# Recognition of a tail assembly chaperone by a nanobody

The target was the tail assembly chaperone of Kitasatospora cheerisanensis KCTC 2395.

Target sequence: MTNTPVSLAGLMQEAEQTYTGLPIELRAGGTATLLNPVMLDDETREHAVELMAALDAADGTSIGDQVDAVRTALVSVADDQDAVHEEIRDWPVPALLLVLQHYMKAVQLGEASSSSS

Starting nanobody, numbered sequentially rather than by an antibody scheme: EVQLVESGGGLVQTGDSLRLSCAASGSDISDYSMAWFRQAPGKQRELVARVNPKGSTRYADFAKVRFTISRDTAKQTVYLQMSSLRPEDTAVYYCAVLEQFSAYWGQGTQVTVSS

Every structure and change in binding described here was predicted by a computational model, and none was observed experimentally.

## Leucine in place of Tyr104

Leucine in place of Tyr104, in the binder's CDR3 loop, left predicted affinity essentially unchanged. Neither side chain made a lasting contact with the target. A backbone hydrogen bond appeared between binder Gly42 and target Gly60, without evident benefit, and the starting design remained the baseline.

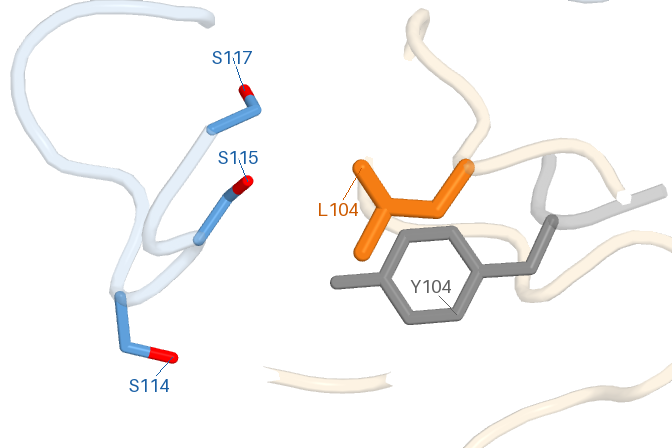
Leucine (orange) in place of binder Tyr104 (gray), with target Ser114, Ser115 and Ser117 in blue. The close-ups each come from a single predicted structure, whose polar contacts are dashed; the discussion ignores those that don't recur across predictions.

## Tyrosine in place of Phe101, threonine in place of Tyr104

A CDR3 variant with tyrosine in place of Phe101 and threonine in place of Tyr104 was a better predicted binder. Phe101 had rested in a hydrophobic patch formed by target Pro37, Ala48, Val49, Met52, Met104 and Leu109. Tyrosine preserved these contacts and added packing and a hydrogen bond with target Tyr103, while Thr104 found no steady partner. The contacts pointed to the new tyrosine, although its contribution was not isolated. Both substitutions entered the baseline.

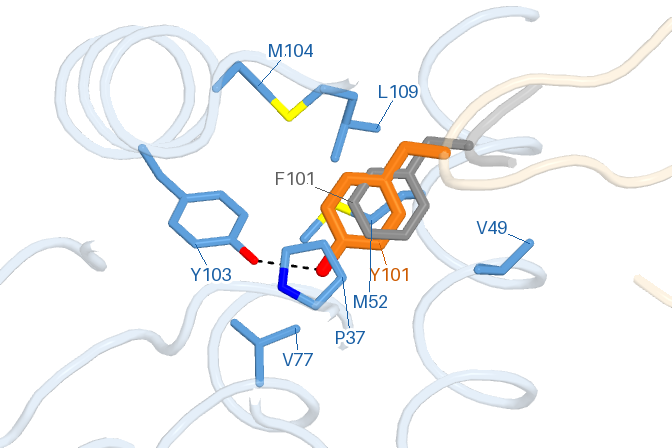
Tyrosine in place of binder Phe101, with target Pro37, Val49, Met52, Tyr103, Met104 and Leu109.

## Tyrosines in place of Asn52 and Arg58

Tyrosines in place of Asn52 and Arg58, both in CDR2, were strongly disfavored by the calculation. In the baseline, Asn52 hydrogen-bonded to target Glu46, while Arg58 hydrogen-bonded to target His47 and formed a salt bridge with Glu50. The variant could not be placed reliably on the target. Bulky neutral rings were plausibly a poor match for this acidic surface.

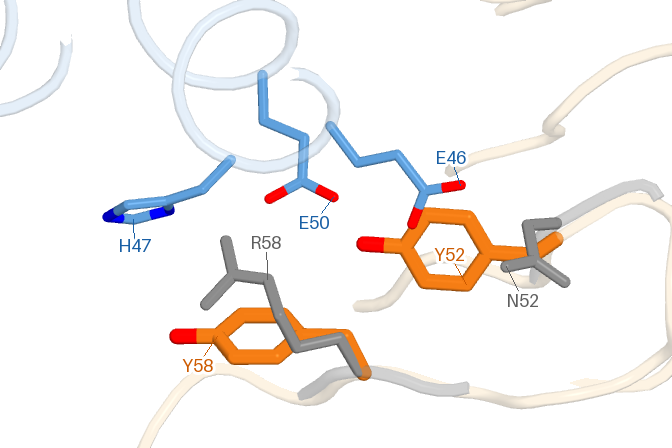
Tyrosines in place of binder Asn52 and Arg58, superimposed on the baseline pose beside target Glu46, His47 and Glu50.

## Glycine in place of Gln100, phenylalanine in place of Tyr101

With glycine in place of Gln100 and phenylalanine in place of Tyr101, predicted affinity was about the same, and the baseline stood. Binder Gln100 had lain against target Leu109, whereas glycine only grazed Val49. Phenylalanine kept most of the hydrophobic patch but lost target Leu109 and the hydrogen bond to Tyr103. That bond therefore seemed dispensable, unless the glycine compensated for its loss.

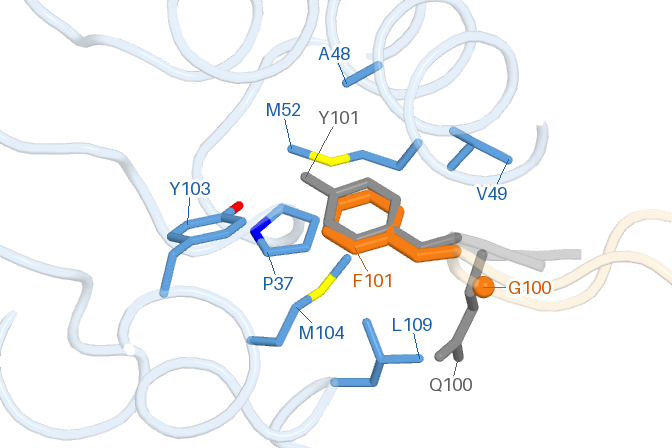
Glycine and phenylalanine in place of binder Gln100 and Tyr101, with target Pro37, Val49, Met52, Tyr103 and Leu109.

## Arginine in place of Asn52, phenylalanine in place of Tyr101

Arginine in place of Asn52, combined with phenylalanine in place of Tyr101, gave a poorer predicted binder and was not retained. The binder's hydrogen bond to target Glu46 became a salt bridge, and phenylalanine kept the ring's packing without the hydrogen bond to target Tyr103. Because phenylalanine had been tolerated in the preceding pair, suspicion fell on the long arginine, though neither substitution was tested alone. A new charge pair did not guarantee a predicted gain.

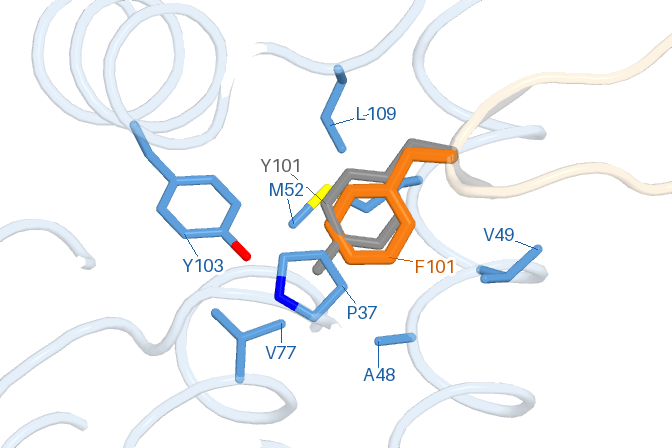
Phenylalanine in place of binder Tyr101, with target Pro37, Ala48, Val49, Met52 and Tyr103.

## Leucine in place of Tyr101

Leucine in place of binder Tyr101 was computed to be unfavorable. It still met target Pro37, Met52 and Met104 and reached Val107, but gave up Ala48, Val49, Tyr103 and Leu109. Hydrophobic character alone appeared insufficient, perhaps because a branched side chain covered less of the patch than a broad ring. Tyrosine stayed in the baseline.

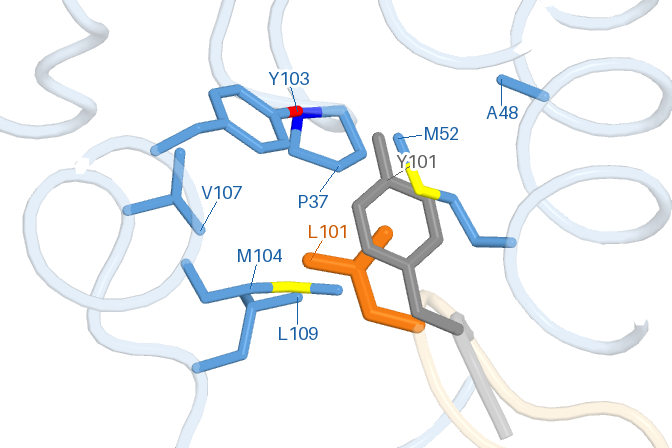
Leucine in place of binder Tyr101, with target Pro37, Met52, Tyr103, Met104 and Val107.

## Serine in place of Tyr101, alanine in place of Ser102

With serine in place of Tyr101 and alanine in place of Ser102, predicted affinity was much lower. Binder Ser101 left the hydrophobic patch and only brushed target Gln108 and Glu111, while position 102 lost a marginal contact with target Ala53. Removal of the ring was the likelier cause, since a small polar group buries little nonpolar surface, but the alanine may have contributed. Neither substitution was kept.

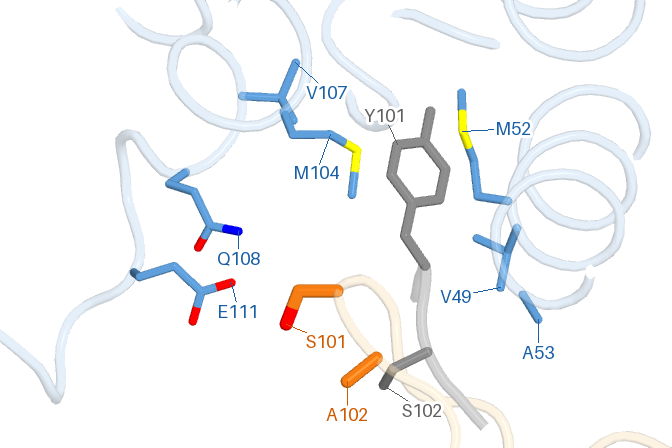
Serine and alanine in place of binder Tyr101 and Ser102, with target Met52, Ala53, Gln108 and Glu111.

## Methionine in place of Gln100

Methionine in place of Gln100 was favored by the calculation and joined the baseline. Where glutamine had touched target Leu109, methionine settled against target Pro37, Val38 and Arg45. Its flexible, nonpolar chain probably suited the proline, the valine and the aliphatic stem of the arginine.

The surrounding contacts also changed. Binder Tyr101 left target Ala48, Val49 and Met52 and gained a hydrogen bond to Asn36, while binder Leu98 and Trp105 met target Glu50 and Ala53, respectively. The benefit belonged to a single substitution, but may have arisen partly through this rearrangement.

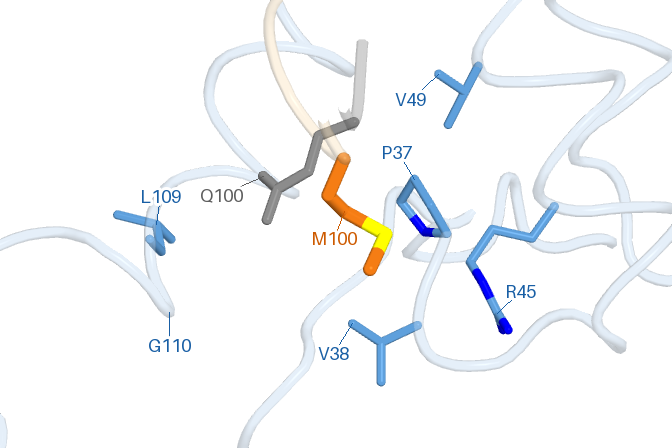
Methionine in place of binder Gln100, with target Pro37, Val38, Arg45 and Leu109.

## Lysine in place of Arg58

Lysine in place of binder Arg58 gave a far poorer predicted binder than the new baseline. Arginine had lain along target His47 and Glu50, forming a salt bridge with Glu50 and a hydrogen bond to the Glu43 backbone. Lysine preserved the salt bridge and hydrogen-bonded to His47, but lost the bond to Glu43. The bond between binder Lys43 and target Thr61 also disappeared. Charge alone seemed inadequate, possibly because arginine's flat guanidinium group can span partners that lysine's compact amino group cannot.

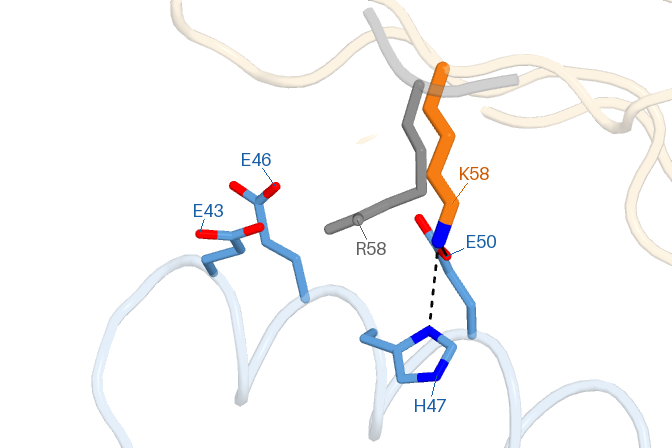
Lysine in place of binder Arg58, with target Glu43, Glu46, His47 and Glu50.

## Serine in place of Arg58

Serine in place of binder Arg58 was computed to be highly unfavorable. No trustworthy bound arrangement emerged, so its contacts could not be assigned. A short, neutral side chain would be expected to forfeit both the salt bridge to target Glu50 and the reach to Glu43. Arginine was retained.

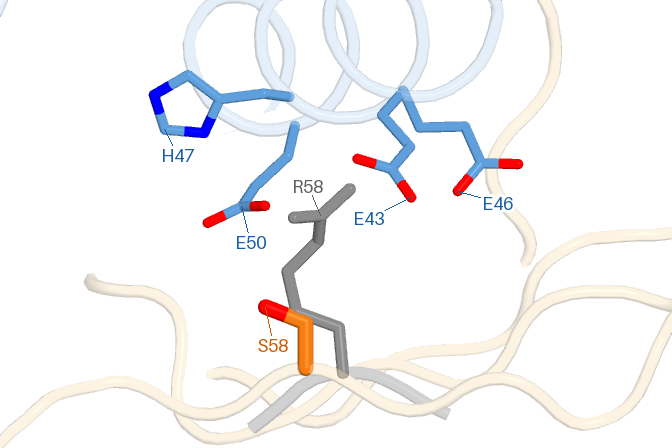
Serine in place of binder Arg58, with target Glu43, Glu46, His47 and Glu50.

## Methionine in place of Arg50

Methionine in place of Arg50, in CDR2, lowered predicted affinity sharply and was not adopted. The arginine had formed salt bridges with target Glu46 and Glu50, which lie one turn apart on a helix. The variant's position on the target was uncertain, but methionine offered length without charge, suggesting that the ionic pairing mattered.

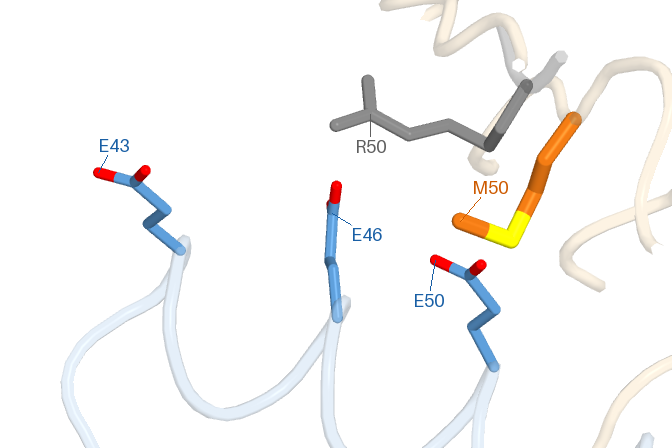
Methionine in place of binder Arg50, with target Glu43, Glu46 and Glu50.

## Histidine in place of Asn52

Histidine in place of binder Asn52 was heavily disfavored by the calculation. The hydrogen bond to target Glu46 gave way to a glancing contact. Binder Arg50 gained packing against that glutamate, but binder Gln39 lost its hydrogen bond to target Thr61, and binder Leu98 parted from target Glu50. The ring apparently could not reproduce the geometry of the small amide, and the disturbance seemed to spread beyond CDR2. The baseline kept asparagine.

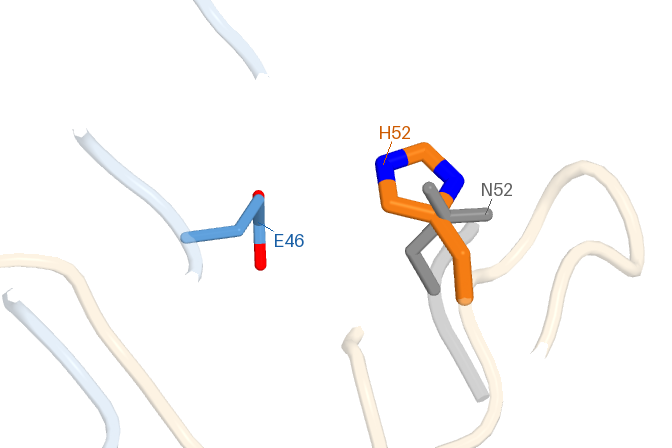
Histidine in place of binder Asn52, with target Glu46.

## Tyrosine in place of Leu98, isoleucine in place of Glu99

Tyrosine in place of Leu98 and isoleucine in place of Glu99 together made a much poorer predicted binder. In the baseline, these CDR3 residues had leaned on target Glu50 and skimmed Val49, respectively. The modelled complex was too uncertain to explain the loss or assign it to either substitution, and both were set aside.

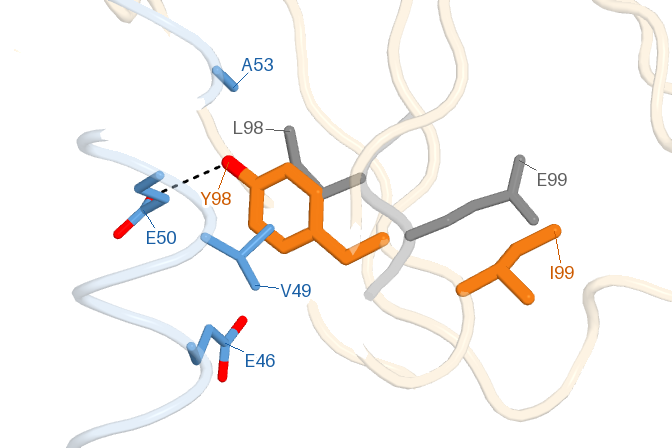
Tyrosine and isoleucine in place of binder Leu98 and Glu99, with target Glu46, Val49, Glu50 and Ala53.

## Aspartate in place of Arg50, glutamine in place of Arg58

With aspartate in place of Arg50 and glutamine in place of Arg58, predicted affinity was far lower, and the baseline was unchanged. No dependable binding geometry was found. The substitutions removed the binder's positive partners for target Glu46 and Glu50, and the aspartate presumably added repulsion.

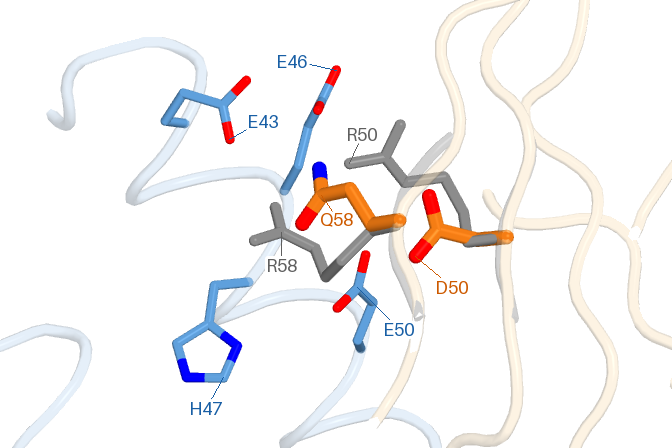
Aspartate and glutamine in place of binder Arg50 and Arg58, superimposed on the baseline pose beside target Glu43, Glu46, His47 and Glu50.

## Leucine in place of Tyr101, beside Met100

Leucine in place of Tyr101, now with Met100 as its neighbor, was disfavored by the calculation. In this baseline, the binder's tyrosine hydrogen-bonded to target Asn36 and lay against Asn36, Pro37, Val107 and Glu111. Leucine held only Pro37 and Val107, and framework hydrogen bonds from binder Gln39 to target Thr61 and from binder Gly42 to target Ser62 were lost. In both settings, leucine seemed to cover too little surface to replace the ring.

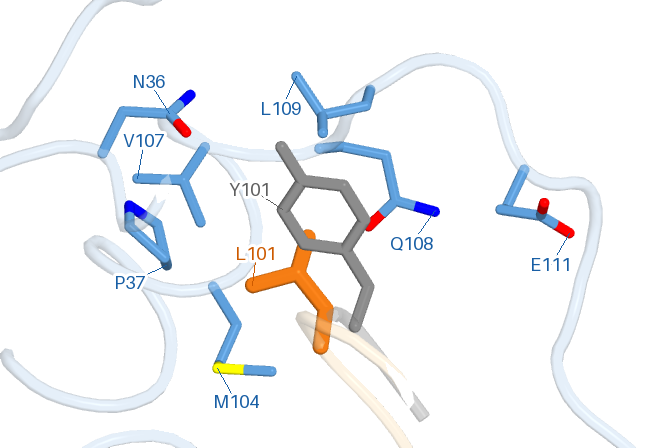
Leucine in place of binder Tyr101, with target Asn36, Pro37, Val107 and Glu111.

## Aspartate in place of Tyr101

Aspartate in place of binder Tyr101 was computed to be unfavorable and was not kept. It made no persistent contact with the target, and binder Gln39 lost its hydrogen bond to target Thr61. A short carboxylate was probably ill suited to the target's nonpolar Pro37 and Val107 and acidic Glu111.

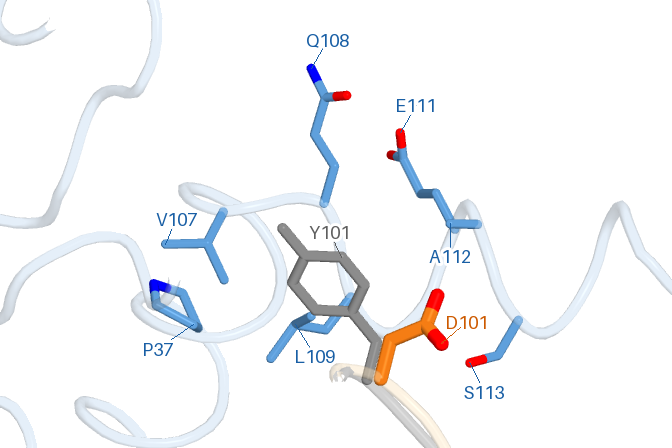
Aspartate in place of binder Tyr101, with target Pro37, Val107, Gln108 and Glu111.

## Tyrosine in place of Arg58, leucine in place of Ala103

Tyrosine in place of Arg58, paired with leucine in place of CDR3 Ala103, gave much lower predicted affinity. The variant had no credible placement on the target. Binder Ala103 had made only a faint contact with target Ala53, whereas Arg58 had engaged target Glu43, His47 and Glu50. Judging from the single substitutions at position 58, losing arginine could have accounted for the result, leaving the leucine's effect unknown.

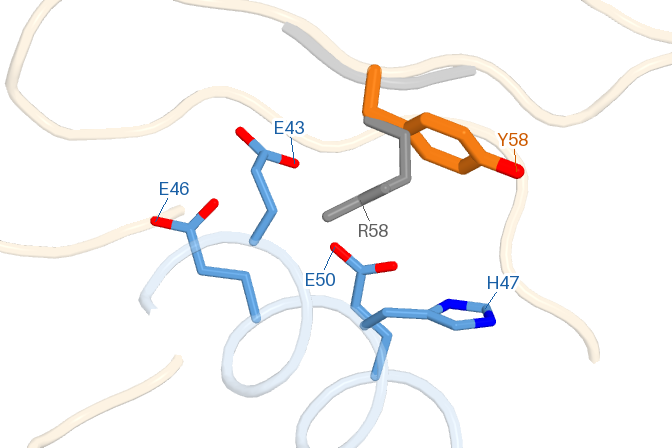
Tyrosine in place of binder Arg58, superimposed on the baseline pose beside target Glu43, Glu46, His47 and Glu50.

## The resulting design

The best design carried methionine in place of Gln100, tyrosine in place of Phe101 and threonine in place of Tyr104. It was a far better predicted binder than the starting nanobody, and its interface was modelled with moderate confidence.

Final sequence: EVQLVESGGGLVQTGDSLRLSCAASGSDISDYSMAWFRQAPGKQRELVARVNPKGSTRYADFAKVRFTISRDTAKQTVYLQMSSLRPEDTAVYYCAVLEMYSATWGQGTQVTVSS

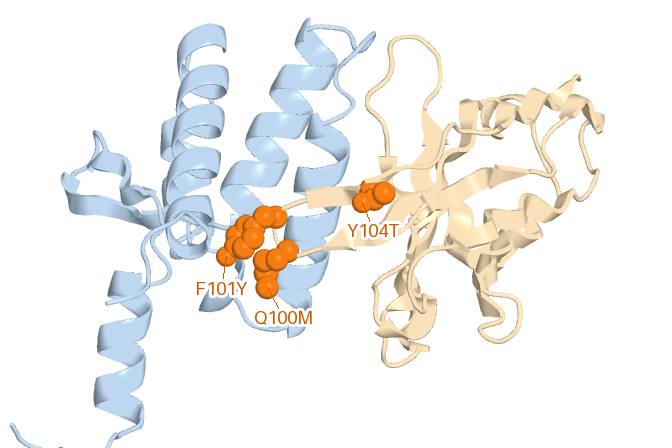
The final complex, with the target in pale blue, the binder in pale orange and the substituted side chains as orange spheres.

## What the target asked of a binder

The predictions favored arginine at binder positions 50 and 58 and asparagine at 52, facing the acidic target helix that bears Glu43, Glu46 and Glu50. Shape appeared to matter alongside charge, since even lysine at 58 carried a large computed penalty.

In CDR3, they favored a flexible, nonpolar methionine at 100, against target Pro37 and Val38, and an aromatic ring at 101, with tyrosine not clearly superior to phenylalanine. Binder Leu98 also met the target but was never varied alone, and position 104 made no steady contact. The binder's framework, through Phe37, Gln39, Gly42 to Arg45, Leu47 and Trp105, completed the interface along the target from Glu50 to Ala69, although its preferences went untested.

The changes to avoid, by these predictions, were replacing either CDR2 arginine, enlarging Asn52, exchanging the ring at 101 for an aliphatic, small or acidic side chain, and introducing tyrosine at 98 together with isoleucine at 99.